The target was an enoyl-CoA hydratase-related protein from Kitasatospora herbaricolor, possibly one domain of it: MVIKLETVLVEIEGPVATISLDRPEKKNAMNPQMHADMNAALDEIEAAGGVKVVVVTGNGDSFSAGMDLEECFLRPYEDPMLFYRTNLVALRWFQRLKAFPAVTVAKVNGFAFGGGVLVTGICDLAVA

The starting design was a 63-residue minibinder: NERVRKFLRVIRKVFRKLKEKGYSDEDLDLFKQITKEFLEFLIEVDDDEDFEELLEEFEEIFE

The two are predicted to dock like this:
Amino acid sequence: MVIKLETVLVEIEGPVATISLDRPEKKNAMNPQMHADMNAALDEIEAAGGVKVVVVTGNGDSFSAGMDLEECFLRPYEDPMLFYRTNLVALRWFQRLKAFPAVTVAKVNGFAFGGGVLVTGICDLAVA
Amino acid sequence: NERVRKFLRVIRKVFRKLKEKGYSDEDLDLFKQITKEFLEFLIEVDDDEDFEELLEEFEEIFE
Repeated sequence: MVIKLETVLVEIEGPVATISLDRPEKKNAMNPQMHADMNAALDEIEAAGGVKVVVVTGNGDSFSAGMDLEECFLRPYEDPMLFYRTNLVALRWFQRLKAFPAVTVAKVNGFAFGGGVLVTGICDLAVA
Repeated sequence: NERVRKFLRVIRKVFRKLKEKGYSDEDLDLFKQITKEFLEFLIEVDDDEDFEELLEEFEEIFE
């Protein structure tokens, strides 16, 4: 089963689901849409049932350029509280991934920074 | 550990800016709630044994 979201590709084959970050032209940087897509990806994997292993990887040459925590909280928006509320969506999928009832694997295919490195710490296993 | 300490420094700066801009107590409480959840998650991911000390430092930012 293949599910193509705006910024993420989900492939489910038997007990293995693969989530590929799919903004290779932006080094898979985590924008607000990617946070929403990651939550939707986990929804699809849960709905499919029977998944025992979840692999997170990057499409293209990078794993993820991530999100810089300082930049995410100090980014100049007219409403800083709206910016922080948006980042709650990010926290949600990070927490869901860490607690996910399957073995989680970060397949670090290339460059990882900030939130990208955080994902490698969240997963049960990380391979390069 | 370094990630958690960087986070605390960022939170202190942002809270100071929010107070300077005159955000309501409700908005400041929401900010504290969101950032506390983030802090607790980061401590868990880093498996940091100093949880109580780091949480105390966090609370001091808002005092």

The site was largely hydrophobic. The binder's first helix put F7, V10, I11 and V14 around target F73, while its second ran from target M81 and Y84 past L91 to K98 and L118. Binder K13 and D27 added salt bridges to target E70 and R85, respectively. All structures and binding outcomes here are predictions from a modeled interface, not measurements. Edits refer to binder positions, and each trial started from the best design so far, the parent sequence.

Trial 1 changed V to L at position 14 and F to T at position 41, and computed binding went down. In the parent sequence, V14 on helix 1 touched target F73 and L74, while F41 on helix 2 lay among target L91, F94, Q95, K98 and I122. Threonine probably could not cover that broad patch, but the variant had no reliable pose and neither edit was isolated.

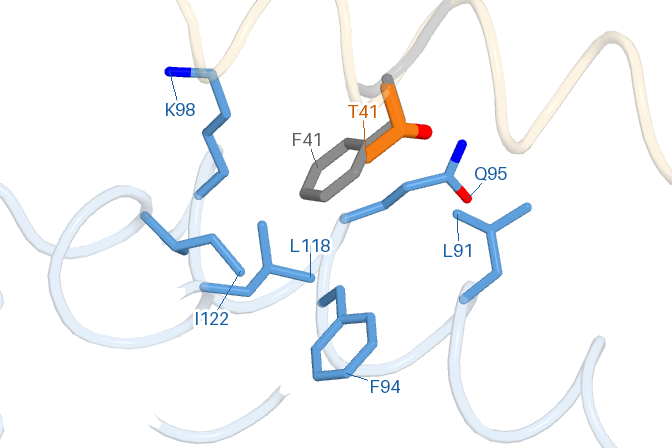
F to T at position 41, overlaid on the parent pose, with the old side chain gray, the new one orange and target residues including L91, F94 and I122 blue. Here and below, any dashes link polar atoms that lie close in one sampled model; the text counts only contacts that most of the models share.

Trial 2, V to F at position 14, was disfavored by the calculation. The binder could not be placed with confidence, so it is only a guess that a ring was hard to accommodate beside target F73 and L74 in this parent sequence.

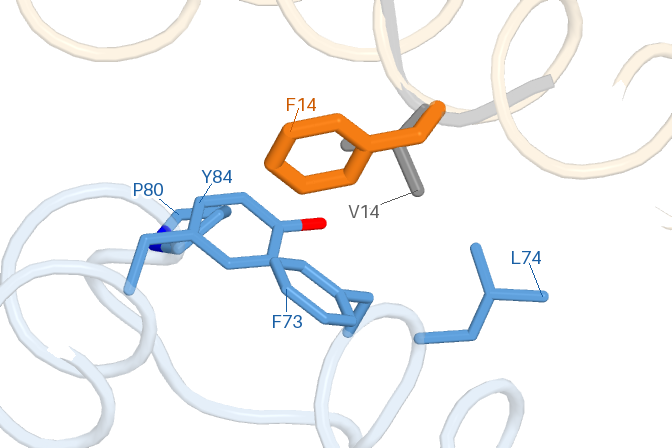
V to F at position 14, overlaid on the parent pose near target F73, L74, P80 and Y84.

Trial 3 combined R to S at position 3 with F to Y at position 38, for a predicted loss. R3 on helix 1 had rested against target L118, and F38 on helix 2 against target L91. Shortening the first or burying a hydroxyl on the second could have been costly, though the new geometry was too uncertain to tell.

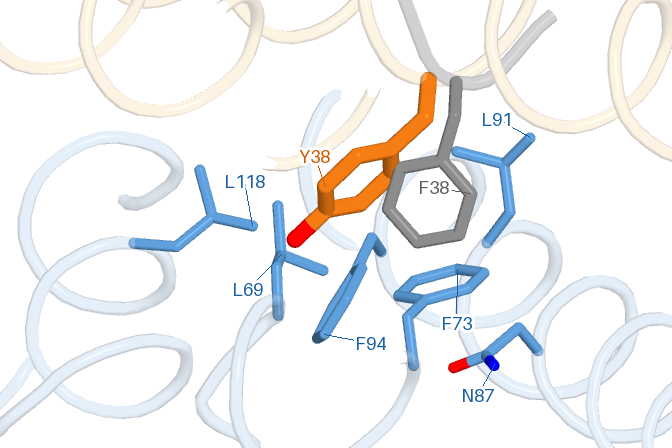
F to Y at position 38, with target N87, L91, F94 and L118.

In trial 4, F to Y at position 7 was predicted to bind worse. The phenylalanine had contacted target L69 and F73, whose side chains offer a hydroxyl no partner. That may have mattered in this background, but no dependable pose emerged to confirm it.

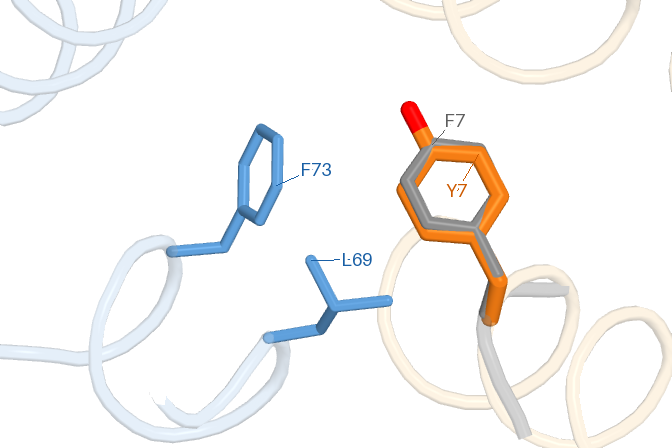
F to Y at position 7, overlaid on the parent pose beside target L69 and F73.

Trial 5 changed L to I at position 30 and F to L at position 38, giving what was expected to be a weaker binder. On helix 2, L30 had leaned on target M81 and R85, and F38 on target L91. Both edits kept hydrophobicity while altering shape, but with the placement unresolved, the contacts could not explain the loss.

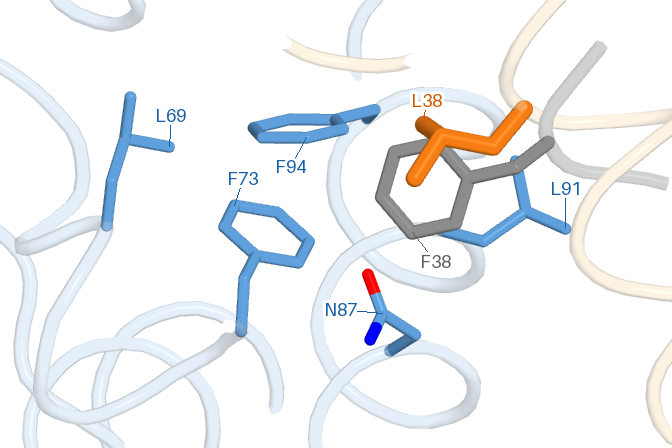
F to L at position 38, with target F73, N87, L91 and F94.

Trial 6, Y to S at position 23, left computed binding about the same. This loop tyrosine had covered target P80 and M81. Serine made no lasting contact, and binder L18 also came away from target P80, so those contacts seemed dispensable here. The starting design remained the parent sequence.

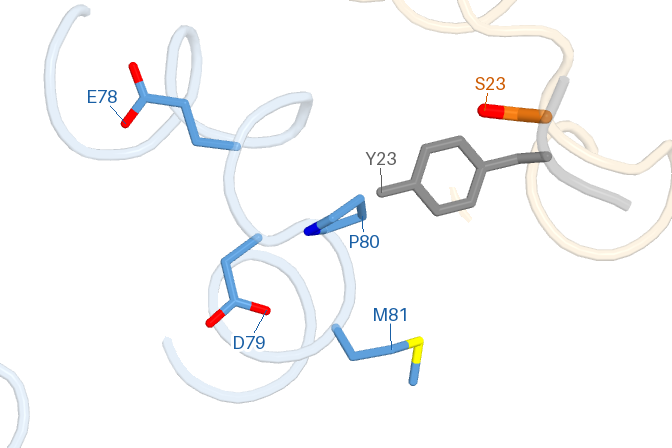
Y to S at position 23, near target E78, D79, P80 and M81.

Trial 7 changed L to G at position 30 and produced a large predicted gain. Leucine had pressed against target M81 and R85, whereas glycine only grazed target Y84. Binder F31 moved from target Y84 to F83, binder L28 reached target P80, and binder V10 reached target L69. Glycine usually destabilizes a helix, so a plausible reading is that removing bulk let the neighbors seat well enough to outweigh that cost. This variant became the parent sequence.

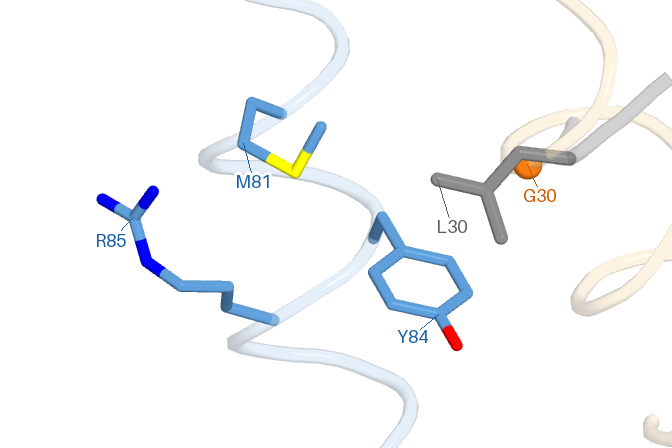
L to G at position 30, with target M81, Y84 and R85.

Trial 8 paired F to Y at position 7 with L to Y at position 18, and the calculation favored it. Position 7 went from touching target L69 to touching both L69 and F73. On the same helix, Y18 kept leucine's contact with target P80, added D79 and hydrogen bonded to the target's Y77 backbone. Tyrosine's ring and hydroxyl plausibly suited that mix of proline and accessible backbone. Y7 alone had been disfavored, but in a different parent sequence, so the credit could not be divided. Both edits were kept.

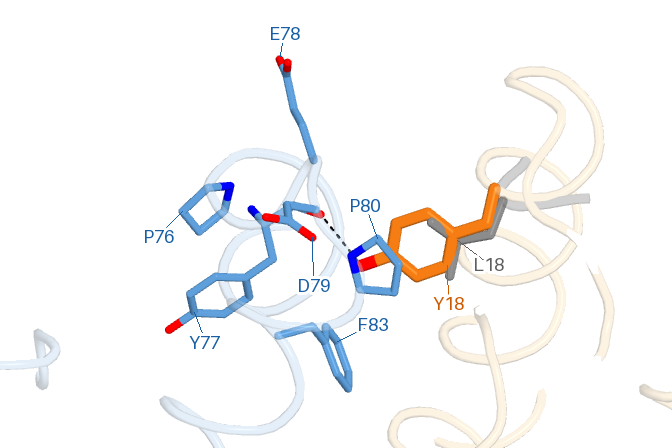
L to Y at position 18, with target P76, Y77, D79 and P80.

Trial 9 changed Y to I at position 18 and I to L at position 34, and computed binding fell sharply. No trustworthy pose remained. Isoleucine lacked the hydroxyl for reaching the target's Y77 backbone, and leucine may have fitted poorly where I34, on helix 2, had nestled among target F83, Y84, N87 and L88. Either or both could have been responsible.

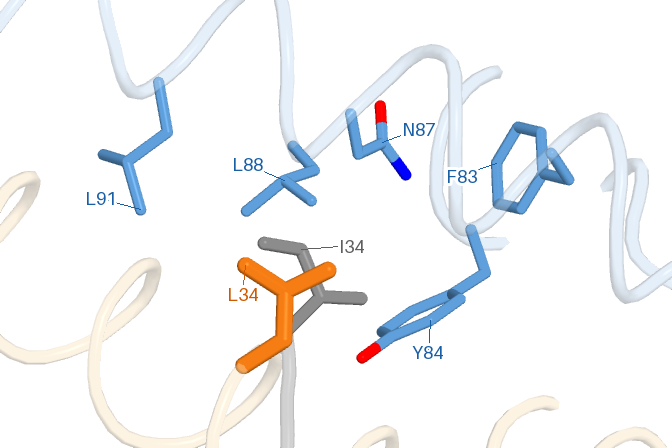
I to L at position 34, with target F83, Y84, N87 and L88.

Trial 10, F to W at position 38 with F to M at position 41, brought a predicted loss. W38 retained target L91 and F94, added A90 and L118, and hydrogen bonded to N87. M41 gained target L118 but gave up L91 and K98. Binder E37 and E44 formed new polar interactions, while binder R3 and V45 lost target L118 and K98, respectively. The new contacts did not explain the outcome, though losing the ring at 41 or crowding at 38 might.

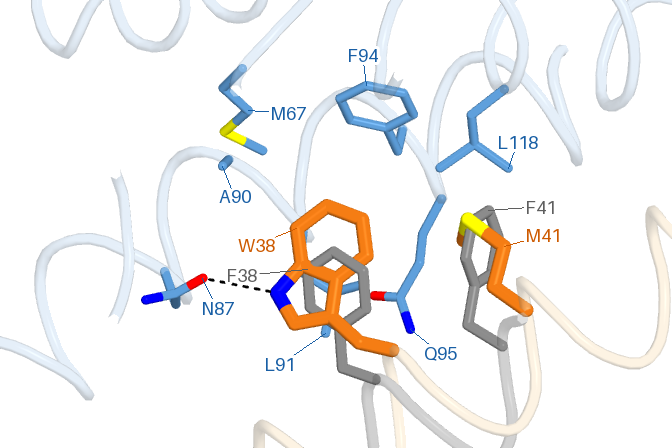
F to W at position 38 and F to M at position 41, with target N87, L91, F94, Q95 and L118.

Trial 11 changed F to N at position 31 and F to Y at position 41, and was predicted to bind far worse. N31 still touched target F83 and gained a hydrogen bond to the P80 backbone, but binder I34 lost F83. Y41 held only target L91 and Q95, losing F94, K98 and I122. Added polarity probably disturbed hydrophobic packing at one or both sites.

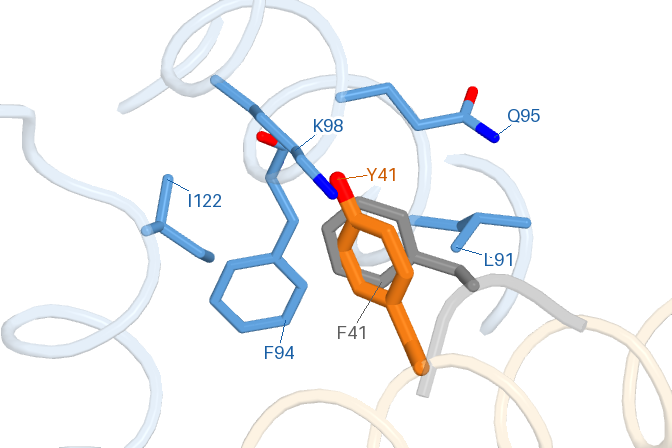
F to Y at position 41, with target L91, F94, Q95, K98 and I122.

In trial 12, V to F at position 14 came with K to H at position 17, and computed binding went up. Valine had reached only target F73, whereas F14 spanned F73, Y77 and F83. One helical turn along, lysine had just brushed target L74, while H17 lay against target Y77 and hydrogen bonded to its backbone and to E78. Binder K13 also met Y77. F14 had been disfavored in trial 2, so the intervening edits or its histidine partner may have helped it fit this aromatic cluster. Both edits entered the parent sequence.

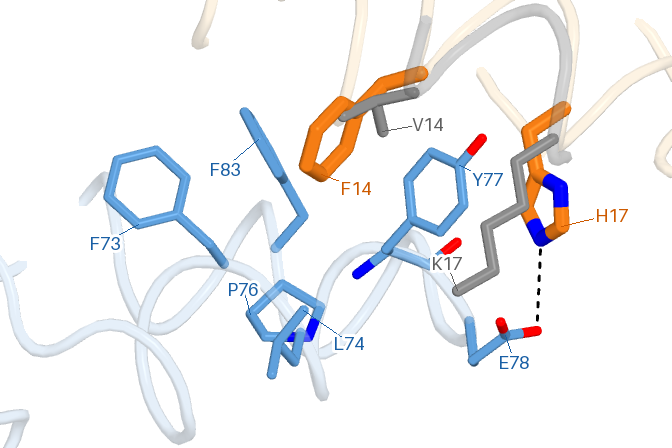
V to F at position 14 and K to H at position 17, with target F73, Y77, E78 and F83.

Trial 13 changed K to D at position 13 and E to D at position 37, with essentially no predicted change. D13 stayed against target Y77 and added a hydrogen bond to it, while binder K21 lost one to the target's E78 backbone, perhaps an even trade. Position 37 on helix 2 only skimmed target L91 either way. Neither edit was kept.

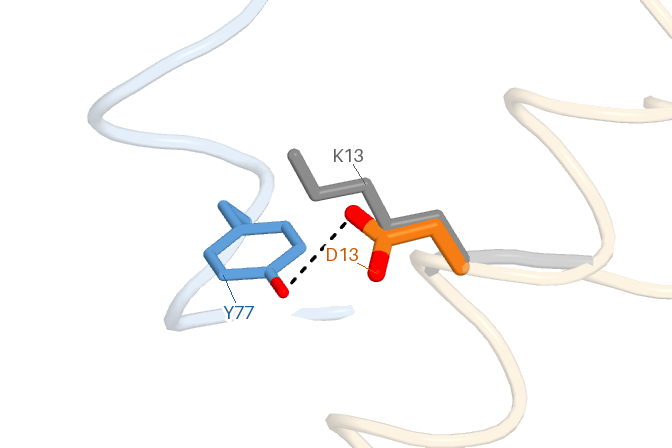
K to D at position 13, beside target Y77.

Trial 14, Y to W at position 7 with G to A at position 30, was expected to bind about as well as the parent sequence. Marginal contacts became firmer, W7 with target F83 and A30 with target Y84. Binder Y23 and D27 gained contacts, but binder K21 lost its bonds to target E78 and binder L28 left target P80. These shifts may have cancelled out, and the parent sequence stayed unchanged.

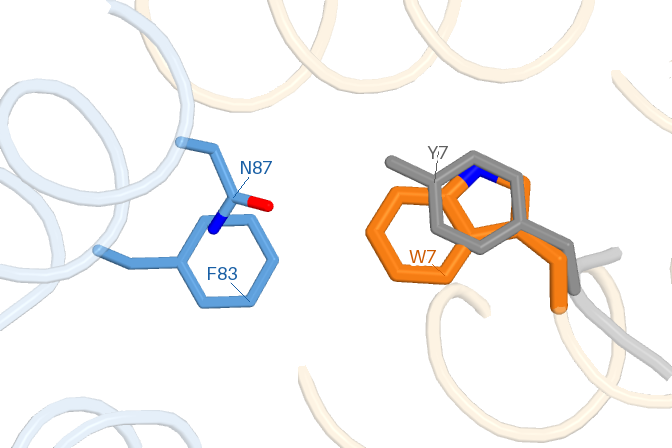
Y to W at position 7, with target F83 and N87.

Trial 15 changed F to L at position 31, which the calculation disfavored. Leucine touched target P80 and Y84 as well as the original partner, F83, but binder I34 lost F83, just as in trial 11. This suggested that the ring at 31 helped organize the packing around target F83, which contacts gained elsewhere did not replace.

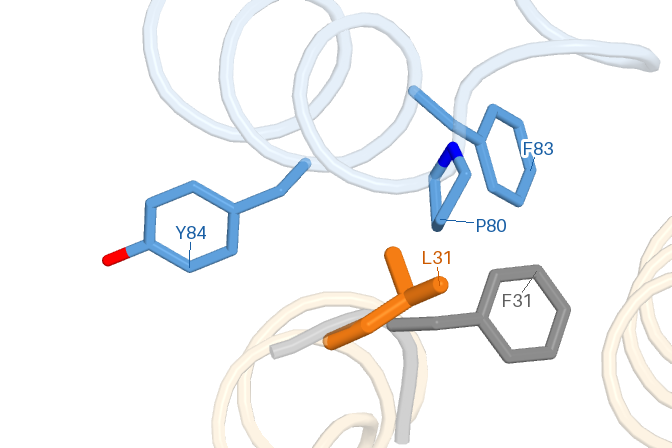
F to L at position 31, with target P80, F83 and Y84.

Trial 16 combined F to Q at position 31 with I to A at position 34, for a large predicted loss. Both original residues had contacted target F83, and I34 also Y84, N87 and L88. The variant had no reliable placement, but a polar side chain and a much smaller one probably left that patch poorly covered.

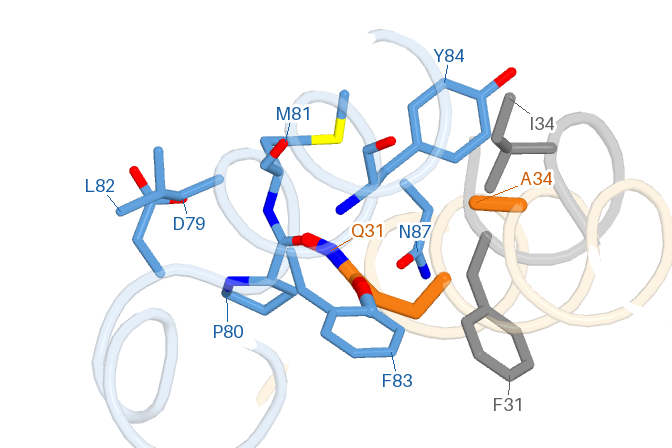
F to Q at position 31 and I to A at position 34, with target P80, F83, Y84 and N87.

The best design came from trial 12, carried Y7, F14, H17, Y18 and G30, and was predicted to bind far better than the start, with a confidently modeled interface: NERVRKYLRVIRKFFRHYKEKGYSDEDLDGFKQITKEFLEFLIEVDDDEDFEELLEEFEEIFE

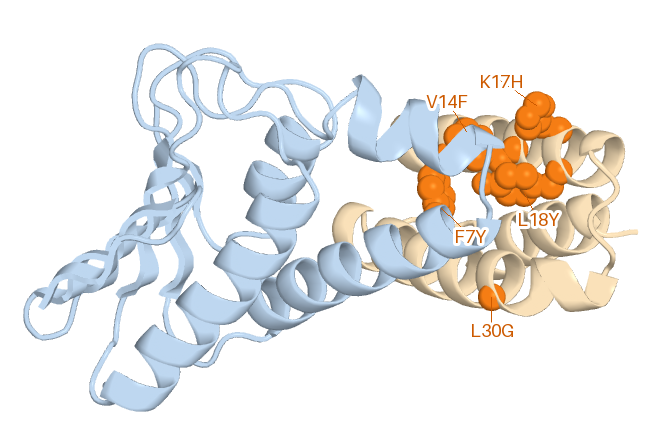
The whole final complex, with the target pale blue, the binder pale orange and side chains that differ from the start as orange spheres.

Overall, the predictions favored a hydrophobic face on binder helix 2: F31 and I34 against target F83, F38 against target L91 and F94, and F41 reaching across to target K98 and I122. Beside that face they favored very little bulk at position 30, with glycine giving the clearest single gain and alanine tolerated alongside W7. On helix 1 they favored rings at 14, 17 and 18, with the latter two able to hydrogen bond to the target's P76 to E78 stretch, although these arrived in paired edits. Binder positions 13, 23 and 37 appeared more forgiving.

The calculations argued against leucine at 31 and, in paired edits, against polar residues at 31 or any tested replacement of I34, F38 or F41, even conservative ones. Their preferences also depended on context: Y7 and F14 were each disfavored alone in the starting design, yet both belonged to the design with the best predicted binding.